The surface that this nanobody covered on its target, a bacterial CheW-like domain-containing protein, combined a short helix, an adjoining loop and parts of several strands, including one near the amino terminus. It presented aliphatic side chains alongside charged ones. All structures and outcomes described here were computed by structure prediction, and none was measured in an assay.

Target sequence: MTRFGLFGCCQIDYAVPLLQLCKVVHGKNGFLLPGIEKTVVEVLVDDGRLVPLLFLPGLSHGDPGVARTAEYKIIVESEAGLIAFSADRTFGVVAENKGEILDSGENGIVGVAGNFKYKGKVFSILDVDFLAIKLTRGG

Starting nanobody sequence: QVQLVESGGGLVQPGGRLRLSCAASGFTSNNYIVQWYRQSPGTERELVAAISLAVDYTDYGDSVKGRFTISRDNAKTTVYLEMNSLKPEDTATYYCSADTPKGEYWGRGTQVTVSS

Predicted starting complex, target first:
Amino acid sequence: MTRFGLFGCCQIDYAVPLLQLCKVVHGKNGFLLPGIEKTVVEVLVDDGRLVPLLFLPGLSHGDPGVARTAEYKIIVESEAGLIAFSADRTFGVVAENKGEILDSGENGIVGVAGNFKYKGKVFSILDVDFLAIKLTRGG
Amino acid sequence: QVQLVESGGGLVQPGGRLRLSCAASGFTSNNYIVQWYRQSPGTERELVAAISLAVDYTDYGDSVKGRFTISRDNAKTTVYLEMNSLKPEDTATYYCSADTPKGEYWGRGTQVTVSS
């Protein structure tokens, strides 16, 4: 049974598969490094490891300052290593049978694997591995 | 290699209590979910409870909510199911399972029988 960690940033709600969710940290700030990719907001240090903070789908044109100062950081494991996302709201973990998974066929968004409808909200399911691959410029 | 070993099953009277344990070994990260399922002869397996070892998450089947509690030790090597107010309909083989990024793992099960 698939389960989702649910969070929001700005006006958009997101879901990540629970099996890829490593931790939710409060108040963690990162660093800007020379030569950082434009898809990366900043780099976090977590347990001695560098974790790139990525722009969320649908917010790539947002203010980097808001993303850097968000109250929470969502650290997830991808096939290409750890990445992170900003969150200003969290909604806990919800099993897929408590809501409805919707295909993204009518409005496919790059980096979104589908949508999860739960208690009247629609959460964009992040394609974590795809988003992590964009960091490597493989495109 | 991942291994799950259940213990604590047995015979108990209605209204009684039992604590099941699932000893887990061979995990290389905390990105997995431990679950208790149960199955009576002629029925499908039913989710009883689930707990994440990475984040603060627990869930329960409707038939056991308020009576059963899932928990883990501080070392995250043992997951417990505290069963209170047991009923004859709780009679089943109880299985510990783990969902991991590498796949799904199951223990051999432990029998719980609630009978007067």

Residues are numbered sequentially along each chain, rather than by an antibody numbering scheme. In the starting model, binder Ile33 in CDR1 packed against target Arg3, Leu18 and Leu19, and binder Gln35 formed a hydrogen bond to Arg3. In CDR2, Val55 rested on target Leu21, while Tyr57 hydrogen-bonded to Arg3 and packed against Arg3, Leu18 and Val93. From CDR3, Asp99 lay against target Leu19. Each design introduced substitutions into the incumbent, the best nanobody up to that point, and was compared with it.

## Design 1: I33V+P101V

The model predicted that I33V+P101V strengthened the interface. In CDR1, the shorter Val33 gave up the contact that isoleucine had made with target Arg3 but kept those with Leu18 and Leu19. In CDR3, Pro101 had only grazed target Leu19, whereas Val101 packed against it. A branched aliphatic side chain suits an exposed leucine, so better burial of Leu19 was a plausible cause, although neither substitution was tested alone. This design became the incumbent.

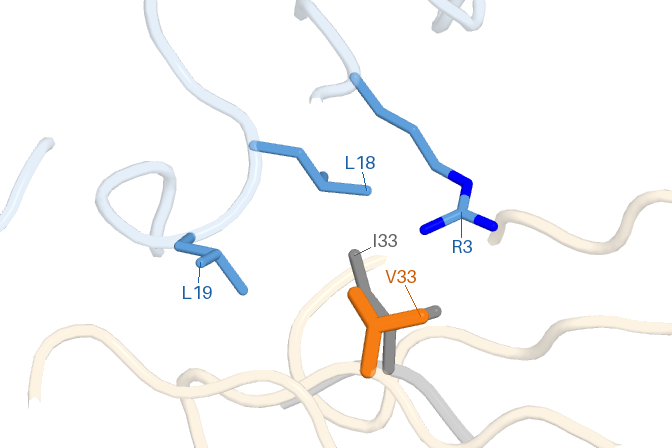
The I33V substitution, with the old side chain in gray, the new one in orange, and target Arg3, Leu18 and Leu19 in blue. In every panel, a dashed line is a polar contact in that particular model; a bond that most other predictions lack is treated as absent in the text.

## Design 2: Y32G+Y57E

With Y32G+Y57E, predicted binding fell sharply. Binder position 32 only brushed target Leu19, whether as tyrosine or glycine. At position 57, glutamate kept the contact with target Val93 but lost the packing on Arg3 and Leu18 and the hydrogen bond to Arg3, with no salt bridge in exchange. Elsewhere, binder Ser52 settled against Leu18 and binder Asp99 left Leu19. Removal of the Tyr57 ring seemed the likelier cause, though glycine could also have loosened CDR1. The pair was discarded.

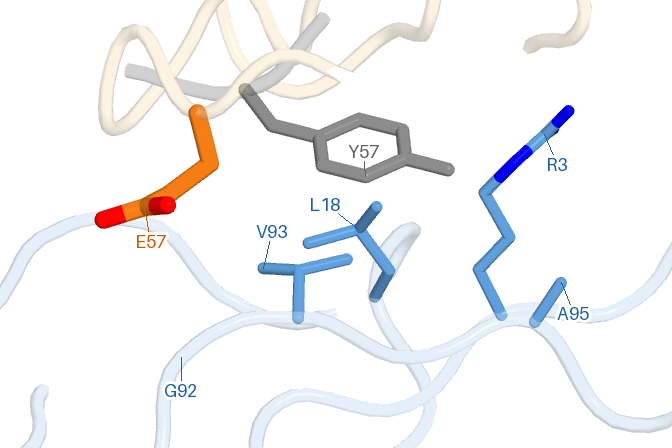
The Y57E substitution beside target Arg3, Leu18, Val93 and Ala95.

## Design 3: N31K+Q35M

Introduced into the incumbent, N31K+Q35M impaired modelled binding. Binder Asn31 had made only glancing contact with target Leu19, Leu21, Cys22 and Glu77, and lysine both packed against Glu77 and formed a salt bridge with it. Binder Met35 still lay against target Arg3 but no longer made the glutamine's hydrogen bond. The new ion pair may have been too weak to offset that loss, but the two effects could not be separated. Neither substitution was kept.

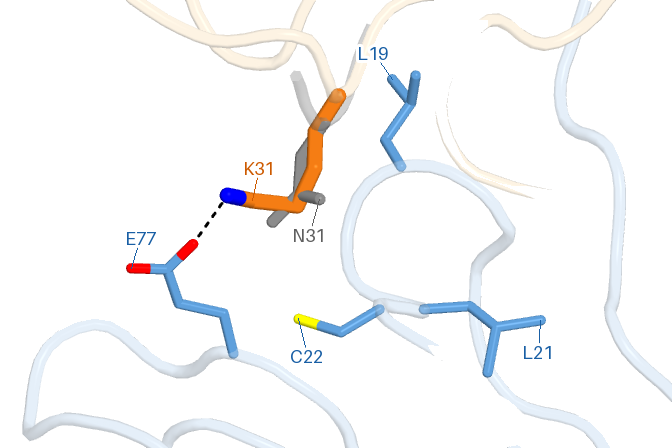
The N31K substitution near target Leu19, Leu21, Cys22 and Glu77.

## Design 4: V55A+D99V

The V55A+D99V variant was predicted to be a much weaker binder than the incumbent. Binder Val55 had covered target Leu21, and Asp99 had lain against target Leu19. The variant could not be placed reliably on the target, so its contacts could not be read. Alanine offers less hydrophobic surface than valine, and valine at position 99 removed a negative charge near target Arg3. Either could have mattered, and the incumbent was retained.

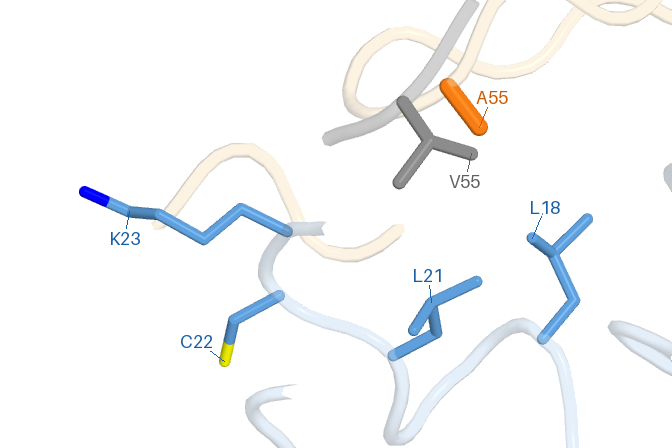
The V55A substitution with target Leu18, Leu21, Cys22 and Lys23.

## Design 5: Y32F

Y32F was essentially neutral for predicted binding. Like tyrosine, phenylalanine at this CDR1 position made only marginal contact with target Leu19. The hydroxyl therefore appeared to contribute little, although this conservative exchange did not test the ring itself. Tyr32 stayed in the incumbent.

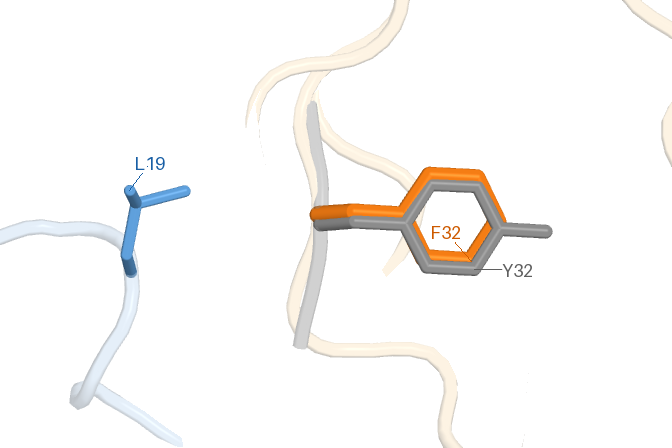
The Y32F substitution next to target Leu19.

## Design 6: N31D+A50G

In the prediction, N31D+A50G looked like a step backward. Binder Asp31 kept only a faint contact with target Leu19, losing those that asparagine had made with Leu21, Cys22 and Glu77, perhaps through repulsion by Glu77. Position 50 in CDR2 remained at the fringe of target Arg3 as glycine. That arginine changed partners, however, gaining a salt bridge with binder Asp59 and losing its hydrogen bond to binder Tyr57. Either disturbance could have accounted for the decline, and the design was set aside.

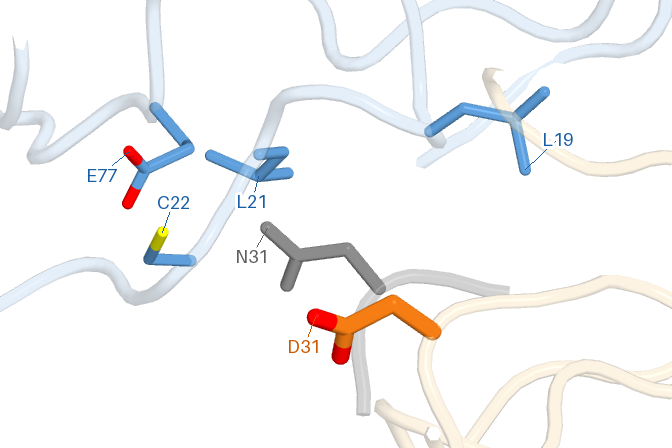
The N31D substitution near target Leu19, Leu21, Cys22 and Glu77.

## Design 7: A54M+V55E

According to the model, A54M+V55E weakened the interface. Binder Ala54 had lightly touched target Leu21 and Cys22, and the larger methionine merely skimmed Cys22. Binder Glu55 still packed on target Leu21 and also reached Leu18, while binder Asp59 gained a salt bridge with target Lys98. These added contacts did not explain the result. Placing a carboxylate against leucines may have carried a desolvation cost, though an effect of Met54 could not be excluded. The incumbent was unchanged.

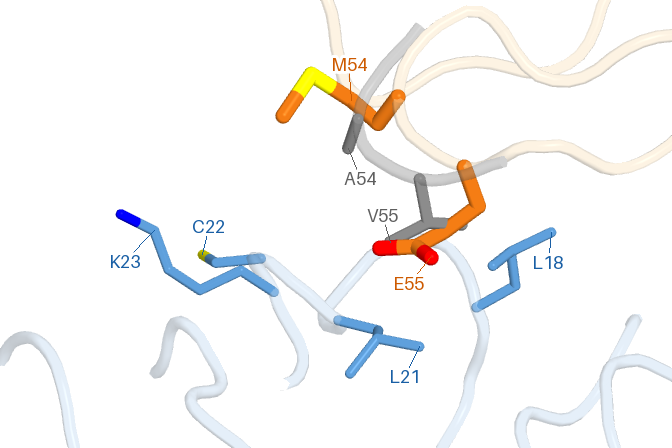
The V55E and A54M substitutions with target Leu18, Leu21, Cys22 and Lys23.

## Design 8: Y32H+Y57D

For Y32H+Y57D, computed binding dropped steeply, and no dependable binding orientation emerged. Binder Tyr32 had been peripheral, whereas Tyr57 had spanned target Arg3, Leu18 and Val93. A short, charged aspartate would be poorly suited to covering that surface. As in design 2, an acidic residue at position 57 accompanied a large decline, but position 32 had again changed with it. Both substitutions were dropped.

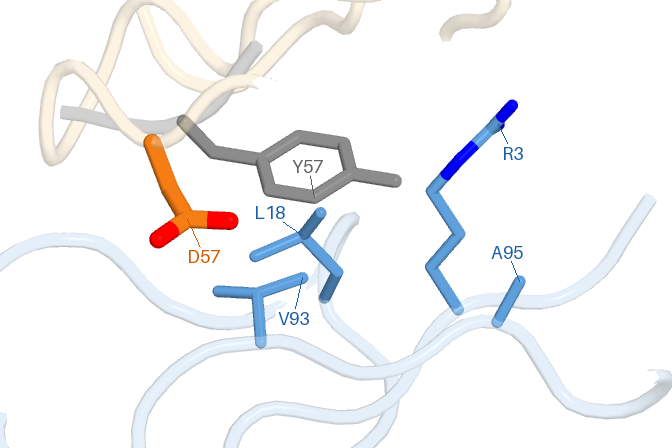
The Y57D substitution beside target Arg3, Leu18, Val93 and Ala95.

## Design 9: Y57T

Placed alone in the incumbent, Y57T severely impaired predicted binding, leaving the model without a credible arrangement of the complex. This isolated the importance of binder Tyr57. Threonine is uncharged and retains a hydroxyl, so the earlier declines needed no explanation based on negative charge. More probably, all three replacements lacked the reach and broad face with which tyrosine covered target Leu18 and Val93 while hydrogen-bonding to Arg3. Tyr57 was retained.

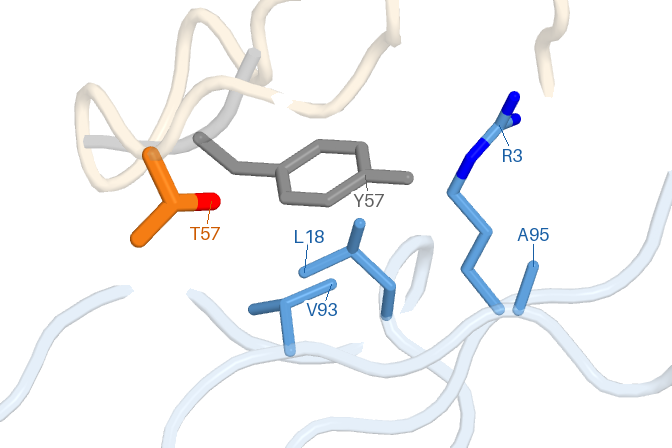
The Y57T substitution beside target Arg3, Leu18, Val93 and Ala95.

## Design 10: L53M+D99E

The L53M+D99E variant was predicted to bind more strongly than the incumbent. Position 53 in CDR2 had no persistent target contact as either leucine or methionine. In CDR3, Glu99 preserved the packing on target Leu19 and added a salt bridge with target Arg3. Its extra methylene presumably let the side chain serve both residues at once, although an indirect contribution from Met53 remained possible. Both substitutions entered the new incumbent.

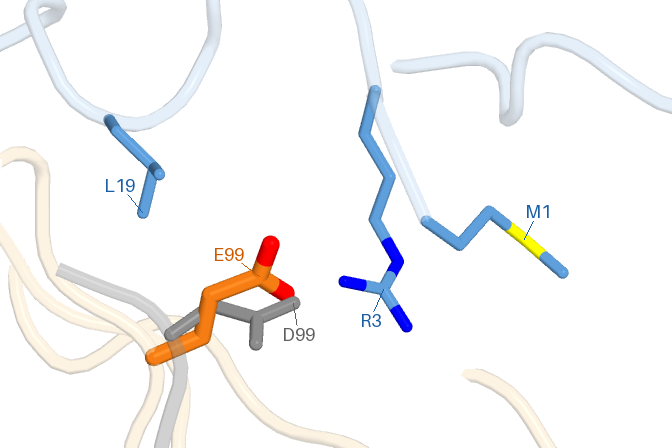
The D99E substitution with target Met1, Arg3 and Leu19.

## Design 11: N31L

N31L was a gain for predicted binding. In the incumbent from design 10, binder Asn31 had hydrogen-bonded to target Glu77. Leucine gave up that bond and instead packed against Cys22 and Glu77. Because this was the only substitution, the gain belonged to position 31. The likely explanation was that covering the cysteine and the aliphatic part of the glutamate was worth more than a hydrogen bond competing with water. Leu31 was carried forward.

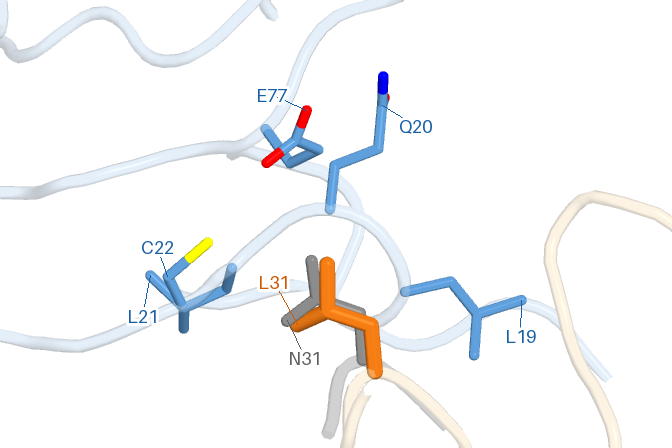
The N31L substitution among target Leu19, Gln20, Leu21, Cys22 and Glu77.

## Design 12: V55G

V55G appeared to be a major setback for modelled binding. Without a side chain, binder position 55 lost its hold on target Leu21, and binder Val33 also ceased to pack on target Leu18. The valine may thus have both buried Leu21 and steadied the neighbouring interface, with the flexibility of glycine adding to the cost. The declines with alanine and glutamate, though each had a partner substitution, were consistent with a need for nonpolar bulk here. Val55 was kept.

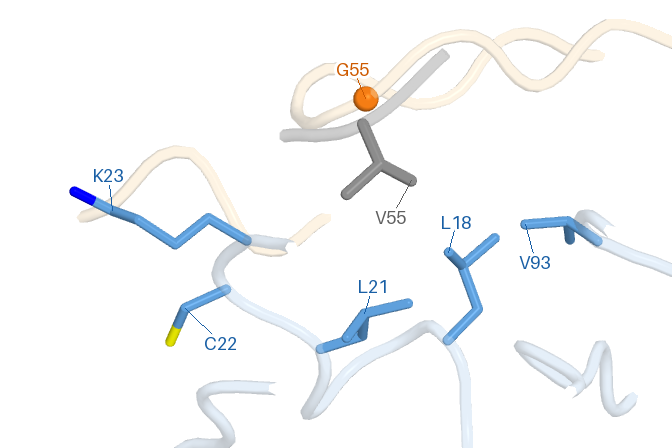
The V55G substitution with target Leu18, Leu21, Cys22, Lys23 and Val93.

## Design 13: E104T

The model indicated that E104T left the strength of the interface about the same. Neither glutamate nor threonine at this CDR3 position made lasting contact with the target, so the removed charge apparently had no partner to lose. The substitution was not adopted.

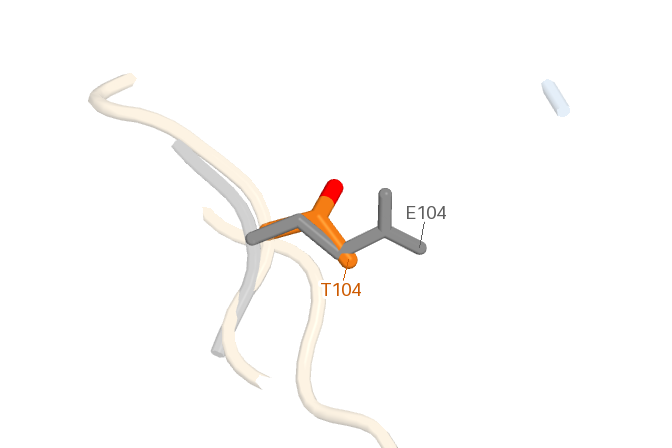
The E104T substitution, with no target residue close enough to be drawn.

## Design 14: T28P+E104T

With T28P+E104T, predicted binding held roughly steady. Binder position 28 in CDR1, like position 104, stayed clear of the target before and after the change. Proline restricts the backbone, but any such effect made no evident difference here. The incumbent stood.

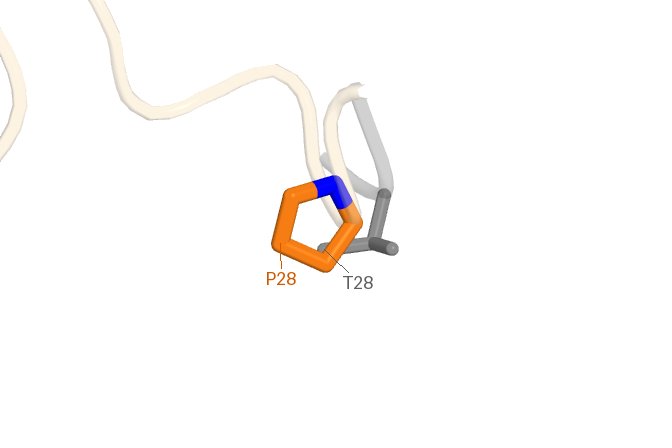
The T28P substitution of design 14, with no target residue near enough to be shown.

## Design 15: T28P+D56P

Added to the incumbent, T28P+D56P did not appreciably alter computed binding. Neither binder position had a stable target contact with its old or new residue. Position 56 accommodated proline despite lying between Val55 and Tyr57, which suggested that its side chain mattered much less than theirs. Binder Glu99 gained a hydrogen bond to the backbone of target Met1, without evident benefit. Neither proline was retained.

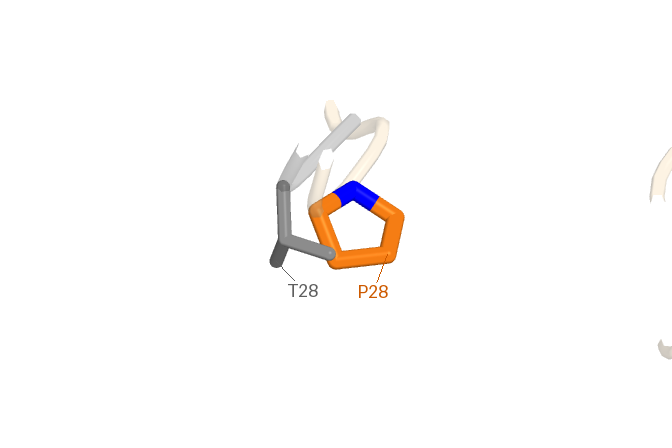
The T28P substitution of design 15, with no target residue within drawing distance.

## Design 16: D59N+E99D

The D59N+E99D variant was expected to bind more weakly than the incumbent. Binder position 59 made no consistent target contact as aspartate or asparagine. At position 99, aspartate maintained the salt bridge with target Arg3 but no longer packed on Leu19. Aspartate had made only the Leu19 contact before design 10, so it seemed able to satisfy one partner or the other, whereas glutamate reached both. This supported the earlier interpretation, although D59N might have contributed. Glu99 and Asp59 remained.

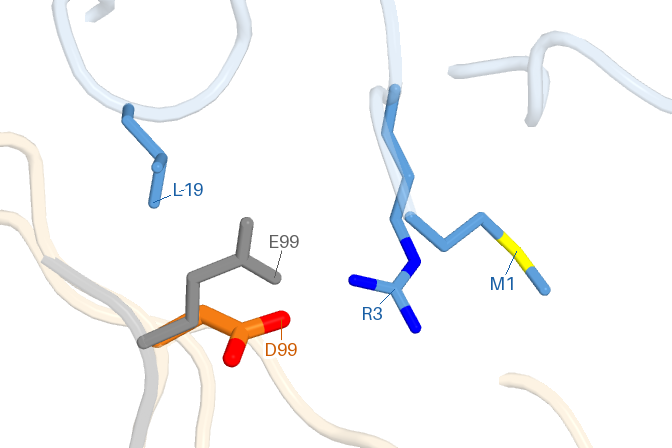
The E99D substitution with target Met1, Arg3 and Leu19.

## Design 17: T28P

T28P alone was approximately neutral for predicted binding. Binder Pro28, like threonine, did not engage the target. The hydrogen bond from binder Glu99 to the backbone of target Met1 reappeared, again without a clear gain, illustrating that an additional modelled contact need not improve a design. The incumbent kept Thr28.

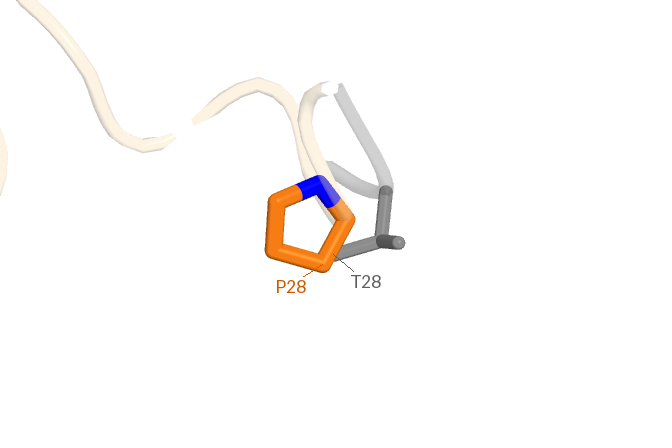
The T28P substitution of design 17, with no target residue close enough to appear.

## Design 18: L31F+Y57G

L31F+Y57G emerged from the prediction as a large step backward. Binder Phe31 packed on target Cys22 and Glu77, as leucine had. Binder Gly57, however, lost all contact with target Arg3 and Leu18 and only grazed Val93. New packing of binder Leu47, Ala54 and Val55 on target Met1, Cys22 and Lys23, respectively, suggested a shifted interface but did not compensate. Given design 9, loss of Tyr57 was the probable cause, and the merit of Phe31 remained unresolved. The pair was not kept.

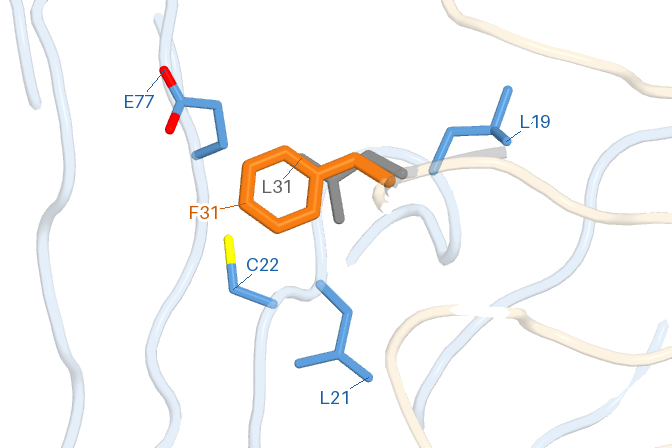
The L31F substitution near target Leu19, Leu21, Cys22 and Glu77.

## The resulting nanobody and what the target favored

The best nanobody overall was design 11, which carried N31L+I33V+L53M+D99E+P101V. It was predicted to bind far better than the starting design, and its interface was modelled with confidence.

Final nanobody sequence: QVQLVESGGGLVQPGGRLRLSCAASGFTSNLYVVQWYRQSPGTERELVAAISMAVDYTDYGDSVKGRFTISRDNAKTTVYLEMNSLKPEDTATYYCSAETVKGEYWGRGTQVTVSS

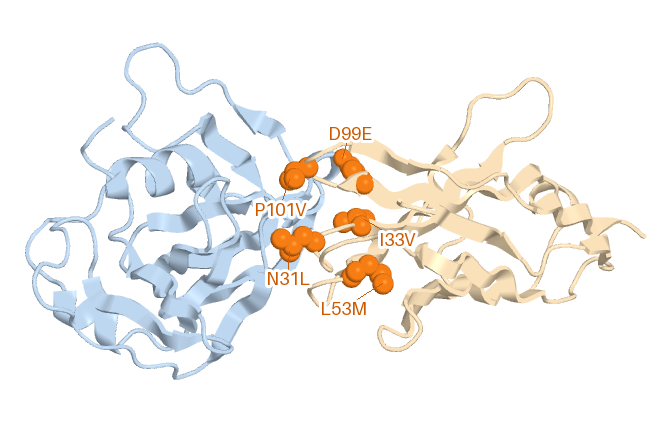
The whole final complex, with the target in pale blue, the binder in pale orange and the side chains that differ from the start as orange spheres.

The predictions favored a binder that covered the target's leucines with nonpolar side chains while supplying polar partners to its Arg3. Binder Tyr57 did both, and every replacement tried, all of them smaller and nonaromatic, accompanied a large decline. Position 55 favored a compact hydrophobic residue, valine, against target Leu21. Binder Val33 and Val101 covered target Leu19, with Val33 and Ser52 also resting on Leu18, and position 31 favored leucine over asparagine against target Cys22 and Glu77. Around target Arg3, the preferred arrangement included the hydrogen bond from binder Gln35 and a glutamate at position 99, long enough to form a salt bridge while lying on Leu19.

The predictions argued most clearly against removing the ring at binder position 57 or the side chain at position 55. On the weaker evidence of paired substitutions, they also disfavored charge at positions 31 and 55, loss of the Gln35 hydrogen bond, and shortening of Glu99. The substitutions tried at positions 28, 56 and 104, which did not contact the target, were tolerated but offered no predicted advantage.